# Mutating a minibinder against RNA pyrophosphohydrolase

The target is RNA pyrophosphohydrolase from Alphaproteobacteria.

Target sequence: MRLLLRLYPFARFFLRLYWRFSRPLTAGARVLVIDEKDRVLLVRHTYLPGWYLPGGGVDGGETMRRAAERELWEEVGVTPKEELEFFGLYANFAEFKSDHVSLFVLRAFDIEARPNREIAEFGFFCQDALPVETSKATRVRIREVMDDLTPPDHWAVD

Starting binder: MLILTVEDLKKFKSAEALREYIRERWEAGERSIGVENADGNYPVAASPQQLEALLRRAREAYERL

Predicted starting complex, target first:
């Protein structure tokens, strides 16, 4: 909000209209990696609290599946031994972004864990013993996949 | 990858002995180390920063035996 919004109500209207139309459309990809004992791979980043599924933003010129594969390697050193299985597509809208998140599932993989300065911890967790600070959305996504439930349209959980 | 199971943890005389072993294996060239706890979870370290977190988790896992 800028000086124009303070001085002129009609300028505020046009500025809000501009921001509404300039909101970027972005894409992200997340992967639920499940090991042979039905444990799930979670990461904790150095820069934000909580435990999340590995993944990140989709770069220009790559598919969502490629982005998911790239993020798995970059964050935790996971290499798929099968094609990632698409599970669902979720809206995750914010005030300044219209983000869409794809969720994939992976059950056959190799792991050659590698350094990543953005990842403070990672590990495989039993569904009934997830870290306390596991995000609500992450808990719901895990249950949906494990129980083969129909995914909802939105990532966030109220 | 070196994975220490709950059965492996029981063989150590103390949490500090476990943590020293992990450091020694890391310095000897292990690229990644995982430690299983009684809940079945196993945190993993693949970097020096992650190793410090793993050492904390290893103490916790040992103390819950």
């Amino acid at each position: 909000m800028r000086l124009l919004l303070r001085l002129y109500p009609f300028a505020r209207f046009f500025l809000r209209l501009y921001w509404r139309f300039s909101r970027p459309l972005t894409a992200g990809a997340r992967v639920l990696v499940i090991d042979e004992k039905d444990r799930v791979l979670l990461v904790r980043h150095t820069y934000l609290p909580g435990w999340y599924l590995p993944g990140g933003g989709v770069d220009g010129g790559e598919t969502m599946r490629r982005a998911a594969e790239r993020e798995l390697w970059e964050e935790v050193g996971v290499t798929p031994k099968e094609e990632l299985e698409f599970f669902g597509l979720y809206a995750n809208f914010a005030e300044f972004k219209s983000d869409h998140v794809s969720l994939f599932v992976l059950r056959a993989f190799d792991i050659e864990a590698r350094p990543n300065r953005e990842i403070a911890e990672f590990g495989f967790f039993c569904q009934d013993a997830l870290p306390v600070e596991t995000s609500k959305a992450t808990r719901v996504r895990i249950r949906e996949v494990m129980d083969d439930l129909t995914p909802p349209d939105h990532w966030a959980v109220d | 990858m070196l994975i220490l199971t709950v059965e492996d943890l029981k063989k150590f005389k103390s949490a500090e002995a476990l943590r020293e072993y992990i450091r020694e294996r890391w310095e000897a060239g292990e690229r990644s180390i995982g430690v299983e706890n009684a809940d079945g979870n196993y945190p993993v370290a693949a970097s020096p920063q992650q190793l410090e977190a793993l050492l904390r988790r290893a103490r916790e896992a040992y103390e819950r035996l």

Every structure and binding outcome below comes from a computer prediction, and none has been measured.

## Round 1: p.Ser32Pro + p.Tyr42Glu

Provided p.Ser32Pro + p.Tyr42Glu is present, the binder's hold on the target is predicted to tighten greatly. Loop residue Ser32 only grazes target Ala113, whereas proline rests against target Ile111, Glu112 and Ala113. On the binder's third strand, Glu42 keeps tyrosine's backbone hydrogen bond with target Phe124, gives up packing on that ring and forms a salt bridge with target Arg39. Either mutation could be responsible, and both enter the current lead.

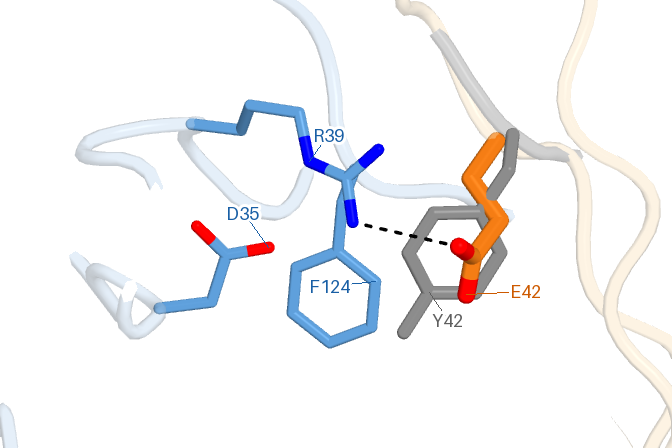
p.Tyr42Glu near target Arg39 and Phe124, with the old side chain gray, the new one orange and target residues blue. In every panel, a dashed line is a polar contact in that particular model; the text counts only contacts that most of the models share.

## Round 2: p.Val44Tyr

For predicted binding, p.Val44Tyr is beneficial, and it is carried forward. Both residues pair with the backbone of target Phe122 and pack against target Phe122 and Phe124. A ring may cover these aromatics more fully, but the unchanged partners offer no clear explanation.

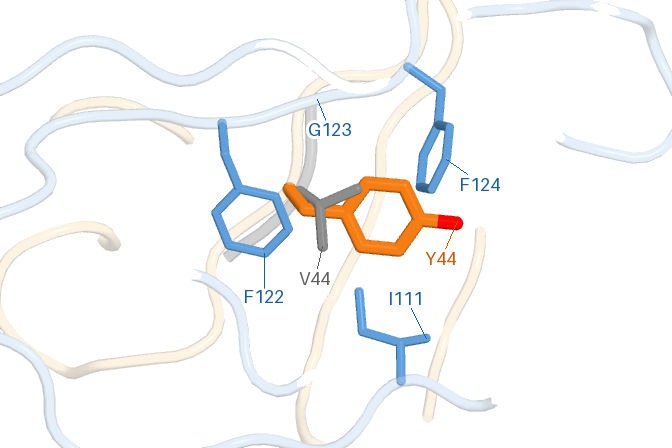
p.Val44Tyr beside target Ile111, Phe122 and Phe124.

## Round 3: p.Asn41Tyr + p.Ala46His

If p.Asn41Tyr + p.Ala46His is introduced, the computed verdict is severe impairment. In the current lead, strand residue Asn41 hydrogen-bonds to the target backbone at Cys126 and Ala129, and loop residue Ala46 does so at Arg114. The variant cannot be placed reliably, so its contacts are unknown. Both mutations are dropped.

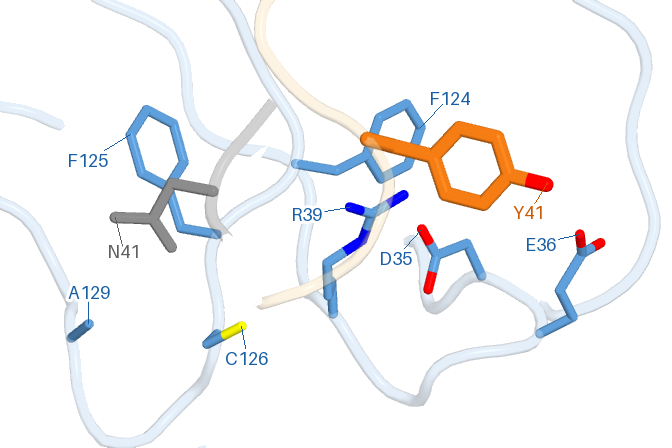
p.Asn41Tyr laid onto the earlier design's pose, near target Phe125, Cys126 and Ala129.

## Round 4: p.Ala46Met

The model suggests that p.Ala46Met leaves affinity far lower than before, so alanine stays. Again no trustworthy bound arrangement emerges. Ala46 sits against target Phe122 while pairing with the backbone of target Arg114, which probably leaves little room for a long side chain.

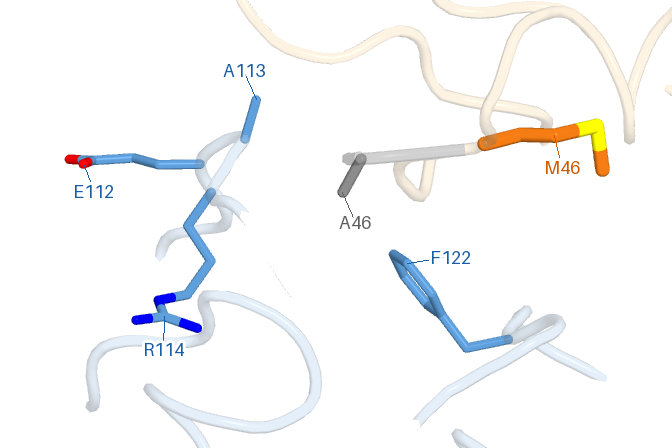
p.Ala46Met overlaid on the earlier design's pose, with target Ala113, Arg114 and Phe122.

## Round 5: p.Met1Phe + p.Asn41Tyr

Relative to the current lead, p.Met1Phe + p.Asn41Tyr makes a much poorer predicted binder and is discarded. At the binder's N-terminus, Phe1 loses most of methionine's contact with target Ile111. Tyr41 still meets target Phe125 and reaches target Glu121 and Gly123, but asparagine's hydrogen bonds to the target backbone disappear. That loss is a plausible cause, although Phe1 may contribute.

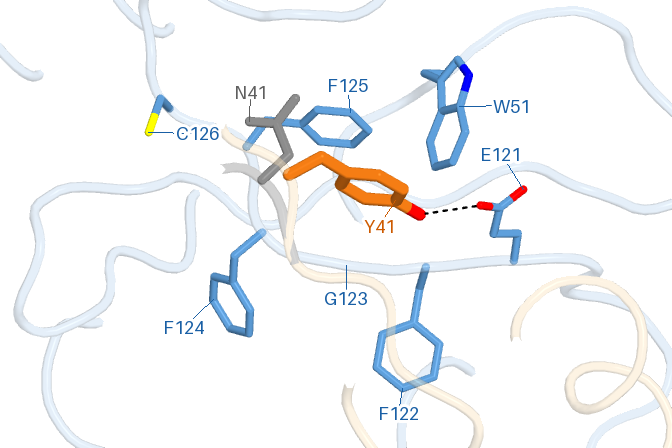
p.Asn41Tyr among target Glu121, Gly123, Phe125 and Cys126.

## Round 6: p.Glu42Ile

With p.Glu42Ile present, the binder's grip is expected to hold steady, and the current lead stays. Isoleucine cannot form the salt bridge with target Arg39, yet it still packs there and keeps the backbone bond with target Phe124. The charge at binder position 42 therefore looks dispensable.

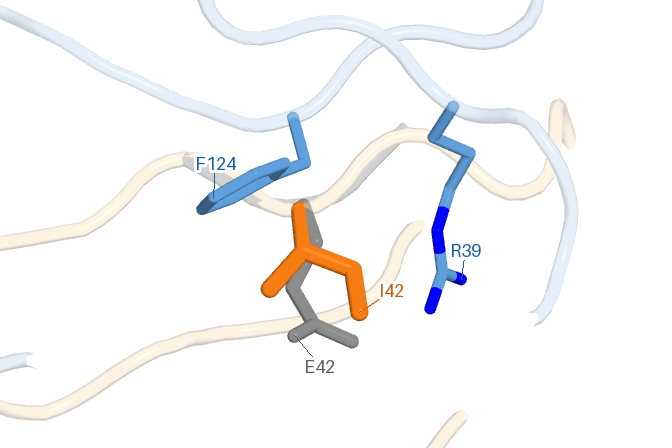
p.Glu42Ile next to target Arg39 and Phe124.

## Round 7: p.Glu42Ile + p.Pro43Tyr + p.Ala46Ser

For modelled binding, p.Glu42Ile + p.Pro43Tyr + p.Ala46Ser is beneficial, and all three join the current lead. Pro43 hardly reaches the target, while Tyr43 lies against target Trp51 and Phe125. Tyrosine also generally suits a strand better than proline. Ser46 trades alanine's contacts with target Arg114 and Phe122 for packing on target Ala113. As Ile42 gives up the salt bridge to target Arg39, binder Glu36 forms one. Since isoleucine alone is neutral, the new aromatic packing is an attractive explanation, but it cannot be separated from the serine's effect.

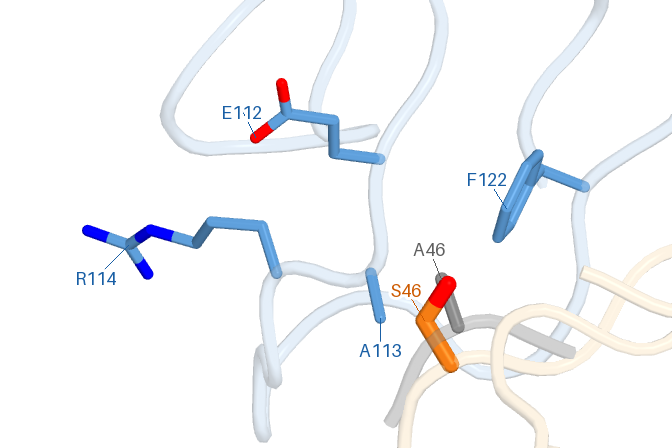
p.Ala46Ser beside target Ala113, Arg114 and Phe122.

## Round 8: p.Ser46Leu

If p.Ser46Leu is introduced, the predicted verdict is impairment, so serine remains. Leucine keeps the contact with target Ala113 and adds target Val76 and Phe122. Touching more residues does not guarantee a better fit, and as with methionine, the bulk may crowd this loop.

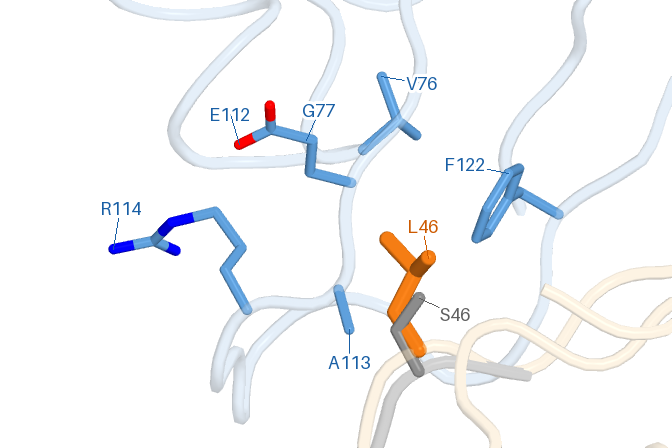
p.Ser46Leu among target Val76, Ala113 and Phe122.

## Round 9: p.Ile42Phe + p.Arg56Leu

The model suggests that p.Ile42Phe + p.Arg56Leu leaves affinity about where it was. Phe42 reproduces isoleucine's packing on target Arg39 and its backbone bond with target Phe124. In the binder's third helix, Leu56 removes a positive charge near target Arg44 but finds no lasting contact. Neither is kept.

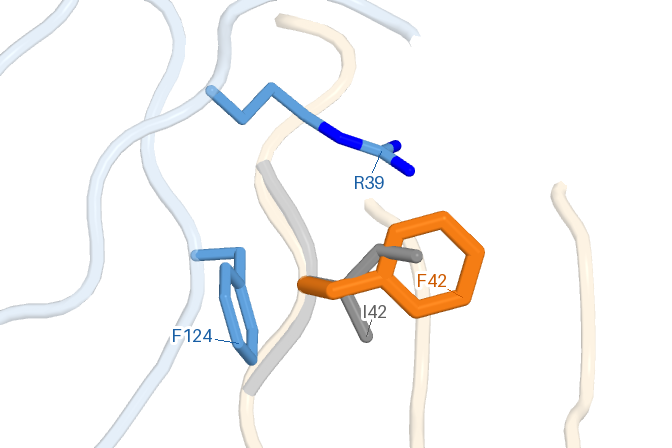
p.Ile42Phe with target Arg39 and Phe124.

## Round 10: p.Glu36Trp + p.Ser47Asn

Compared with the current lead, p.Glu36Trp + p.Ser47Asn gives a poorer binder in the model and is set aside. On the binder's second strand, Trp36 leans on target Lys37 in place of the salt bridge to target Arg39. Loop residue Asn47 keeps serine's bond to the backbone of target Asn116, but binder Gln49 loses its bonds to target Asn116 and Ile119. Either polar loss could matter.

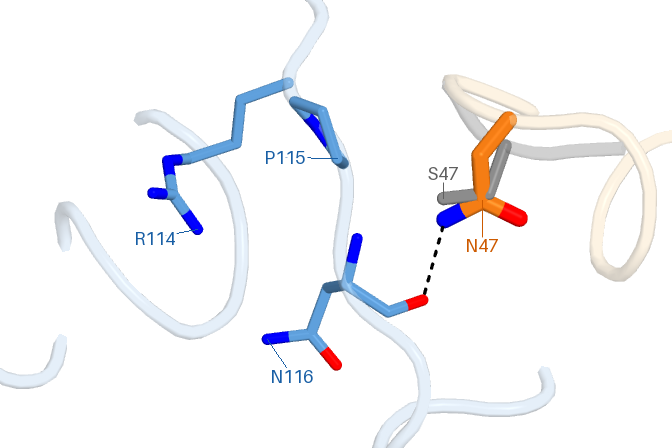
p.Ser47Asn near target Arg114, Pro115 and Asn116.

## Round 11: p.Tyr44Val + p.Gln49Asp

Provided p.Tyr44Val + p.Gln49Asp is present, the predicted hold stays much the same, and the current lead stands. Val44 retains tyrosine's partners. In the helix, the shorter Asp49 loses glutamine's hydrogen bonds to the backbone of target Asn116 and Ile119. Unless the mutations offset each other, neither those bonds nor the Tyr44 ring is essential in this background.

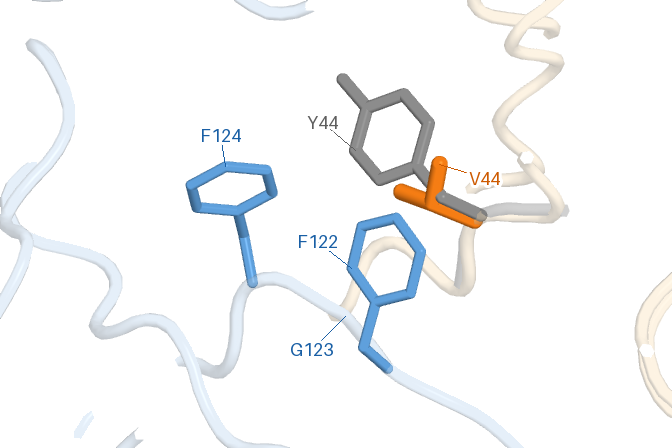
p.Tyr44Val against target Phe122, Gly123 and Phe124.

## Round 12: p.Arg31Lys + p.Ile42Leu + p.Ala53Pro

For computed binding, p.Arg31Lys + p.Ile42Leu + p.Ala53Pro is neutral and goes no further. Each new residue behaves like the old one: loop residue Lys31 skims target Ala113, Leu42 keeps its contacts with target Arg39 and Phe124, and Pro53 rests on target Glu121. Proline often disrupts a helix, but no net cost shows here.

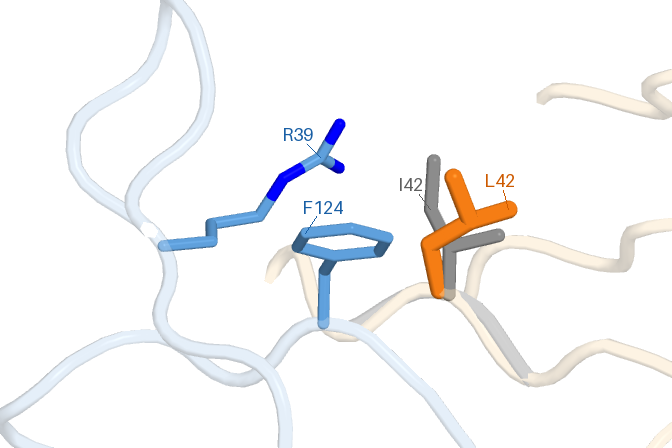
p.Ile42Leu beside target Arg39 and Phe124.

## Round 13: p.Arg56Glu

If p.Arg56Glu is introduced, the modelled verdict is essentially no change, and arginine stays. Reversing a positive charge near target Arg44 could in principle turn repulsion into attraction, but Glu56 makes no stable contact with the target.

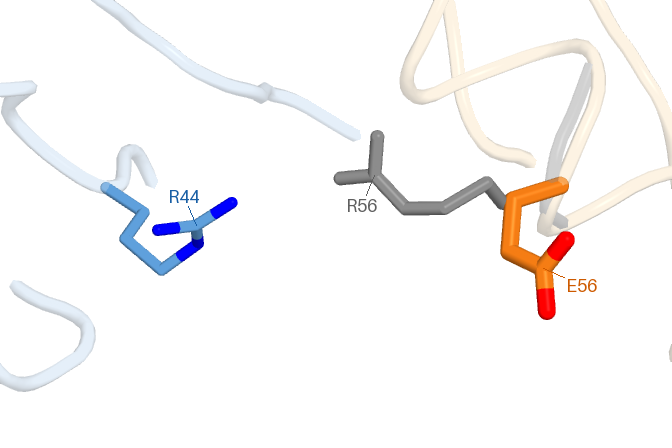
p.Arg56Glu and target Arg44.

## Round 14: p.Arg56Phe

According to the model, p.Arg56Phe leaves affinity roughly where it was, and it is not adopted. Phenylalanine also removes the charge near target Arg44 without settling on the target. Together with leucine and glutamate, it suggests that binder position 56 is peripheral.

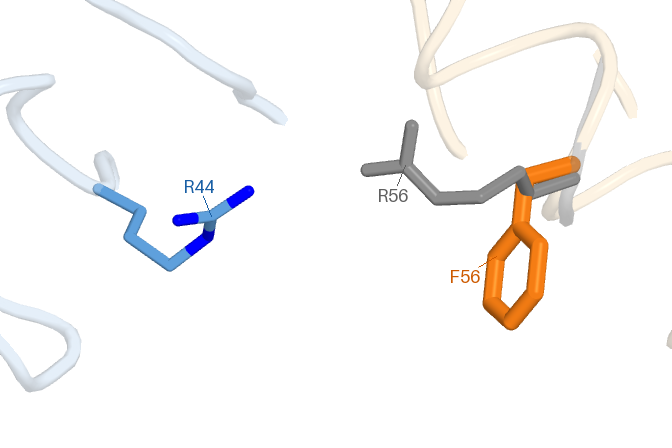
p.Arg56Phe and target Arg44.

## Round 15: p.Arg31Glu + p.Asn41Phe

Relative to the current lead, p.Arg31Glu + p.Asn41Phe is predicted to make a far poorer binder and is dropped. Glu31 sits more closely on target Ala113 than arginine does. Phe41 packs against target Phe125 and Ala129, but its ring cannot replace asparagine's hydrogen bonds. Binder Asp39 and Gln49 also lose target contacts. Each aromatic replacement of Asn41 accompanies a large decline, which implicates this position, although it never changes alone.

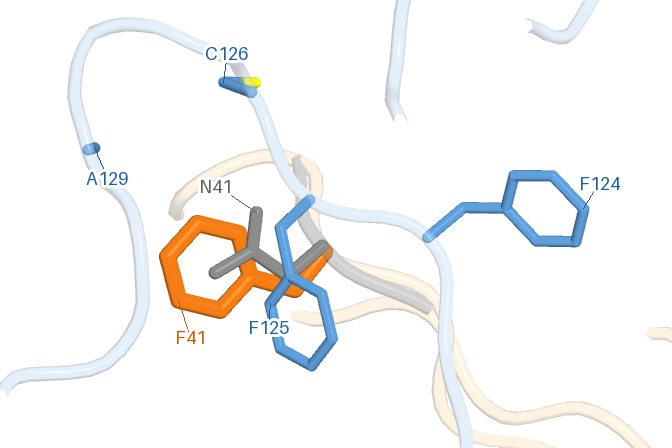
p.Asn41Phe near target Phe125, Cys126 and Ala129.

## Round 16: p.Gly40Gln + p.Tyr44Val

With p.Gly40Gln + p.Tyr44Val in place, the binder's hold is expected to stay about level, so the current lead is unchanged. Binder residue 40 bonds to target Arg39 through its backbone, which glutamine does as glycine did. Val44 again keeps the contacts with target Phe122 and Phe124, suggesting that tyrosine's earlier advantage depends on the surrounding sequence.

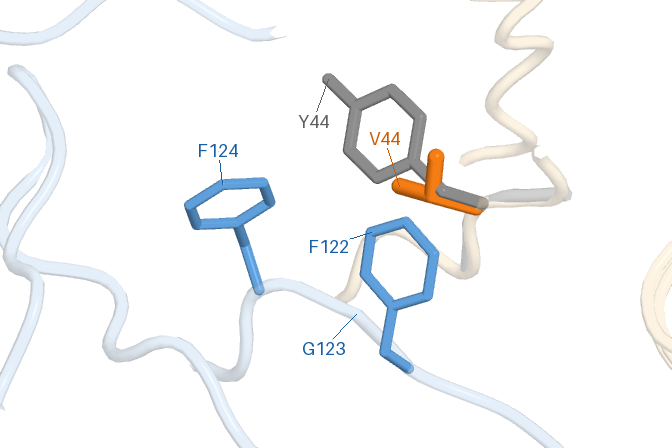
p.Tyr44Val alongside target Phe122 and Phe124.

## Round 17: p.Gln50Phe + p.Arg57Lys

For predicted binding, p.Gln50Phe + p.Arg57Lys is strongly detrimental, and neither helix mutation is kept. Gln50 hydrogen-bonds to the backbone of target Ile119 while packing on target Phe122. Phenylalanine spreads across target Ile119 through Phe122 but forfeits the bond. Meanwhile, Lys57 keeps arginine's charge yet loses its salt bridge with target Glu121. Both losses may contribute.

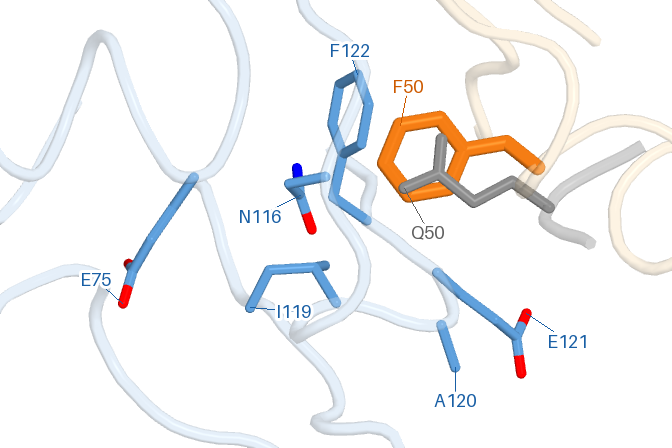
p.Gln50Phe by target Ile119, Ala120, Glu121 and Phe122.

## Round 18: p.Gln50Leu

If p.Gln50Leu is introduced, the computed verdict is impairment, so glutamine stays. Leucine packs against target Ile119, Ala120 and Phe122 without the hydrogen bond, and binder Ser47 and Gln49 let go of the backbone of target Asn116. This single change suggests that extra hydrophobic contact cannot replace the amide, which may also steady its neighbours.

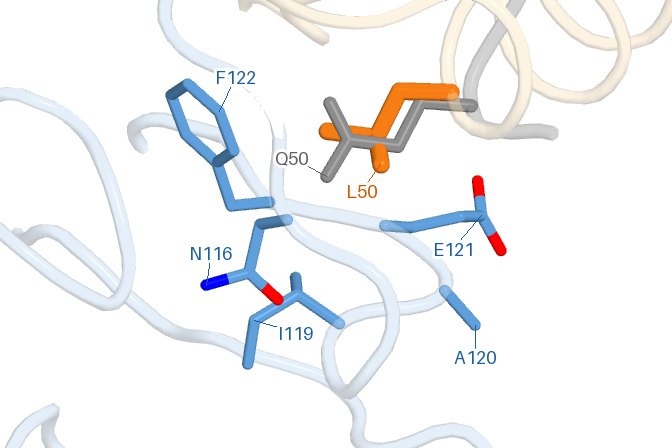
p.Gln50Leu near target Asn116, Ile119 and Phe122.

## Round 19: p.Glu36Ile + p.Ser46Lys

The model suggests that p.Glu36Ile + p.Ser46Lys leaves affinity much lower than before, and the pair is rejected. Ile36 loses the salt bridge with target Arg39, and binder Ile42 slips off that arginine too. Lys46 reaches beyond target Ala113 to pack on target Val76 and Phe122 and bond to the target backbone at Val76 and Arg114. Crowding at position 46 would fit the earlier rounds, but the lost salt bridge may share the blame.

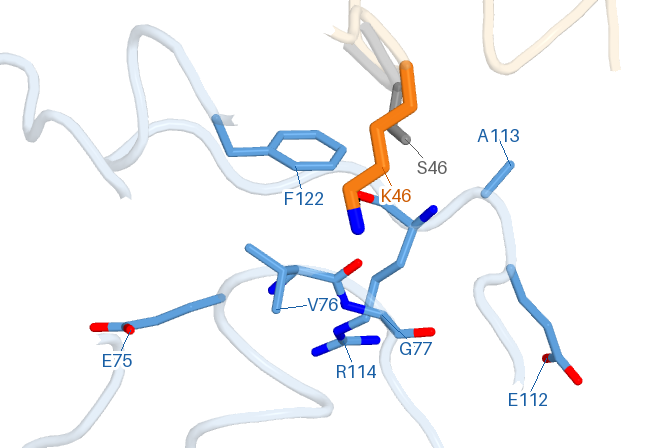
p.Ser46Lys among target Val76, Ala113, Arg114 and Phe122.

## The resulting design

The best design overall comes from round 7 and differs from the start by p.Ser32Pro + p.Tyr42Ile + p.Pro43Tyr + p.Val44Tyr + p.Ala46Ser. It is predicted to bind far better than the starting binder, and its interface is modelled with confidence.

Final binder: MLILTVEDLKKFKSAEALREYIRERWEAGERPIGVENADGNIYYASSPQQLEALLRRAREAYERL

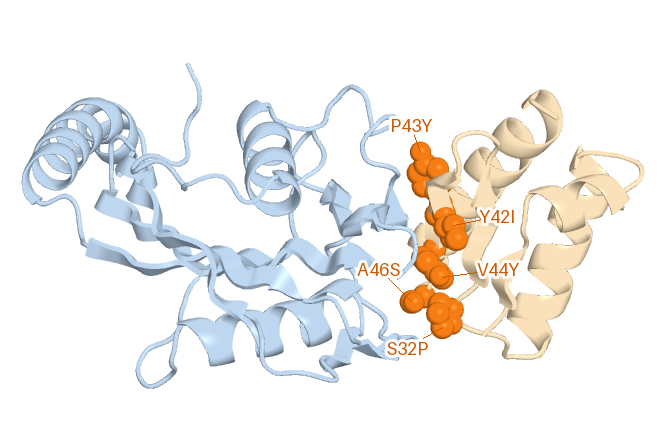
The whole final complex, with the target pale blue, the binder pale orange and side chains that differ from the start as orange spheres.

## What this target wants from a binder

The predictions favor a binder strand that pairs with the target backbone at Phe122 and Phe124, through binder positions 44 and 42. Position 42 is permissive, accepting glutamate, isoleucine, leucine or phenylalanine. Tyrosine at 44 helps when first introduced, though valine serves about equally in later combinations. Tyr43 against target Trp51 and Phe125, and Pro32 against target Glu112 and Ala113, both belong to favorable combinations, but neither is tested alone.

Around that strand, the predictions favor amides that hydrogen-bond to the target backbone, namely binder Asn41 and Gln50, and a small residue such as alanine or serine at 46. Binder Glu36 and Arg57, facing target Arg39 and Glu121 respectively, seem worth keeping, though that evidence comes from paired mutations. Binder position 56 makes little difference.

The changes to avoid for predicted binding are bulk at binder position 46, aromatic rings at 41 and hydrophobic replacements at 50, even when the new side chain touches more of the target.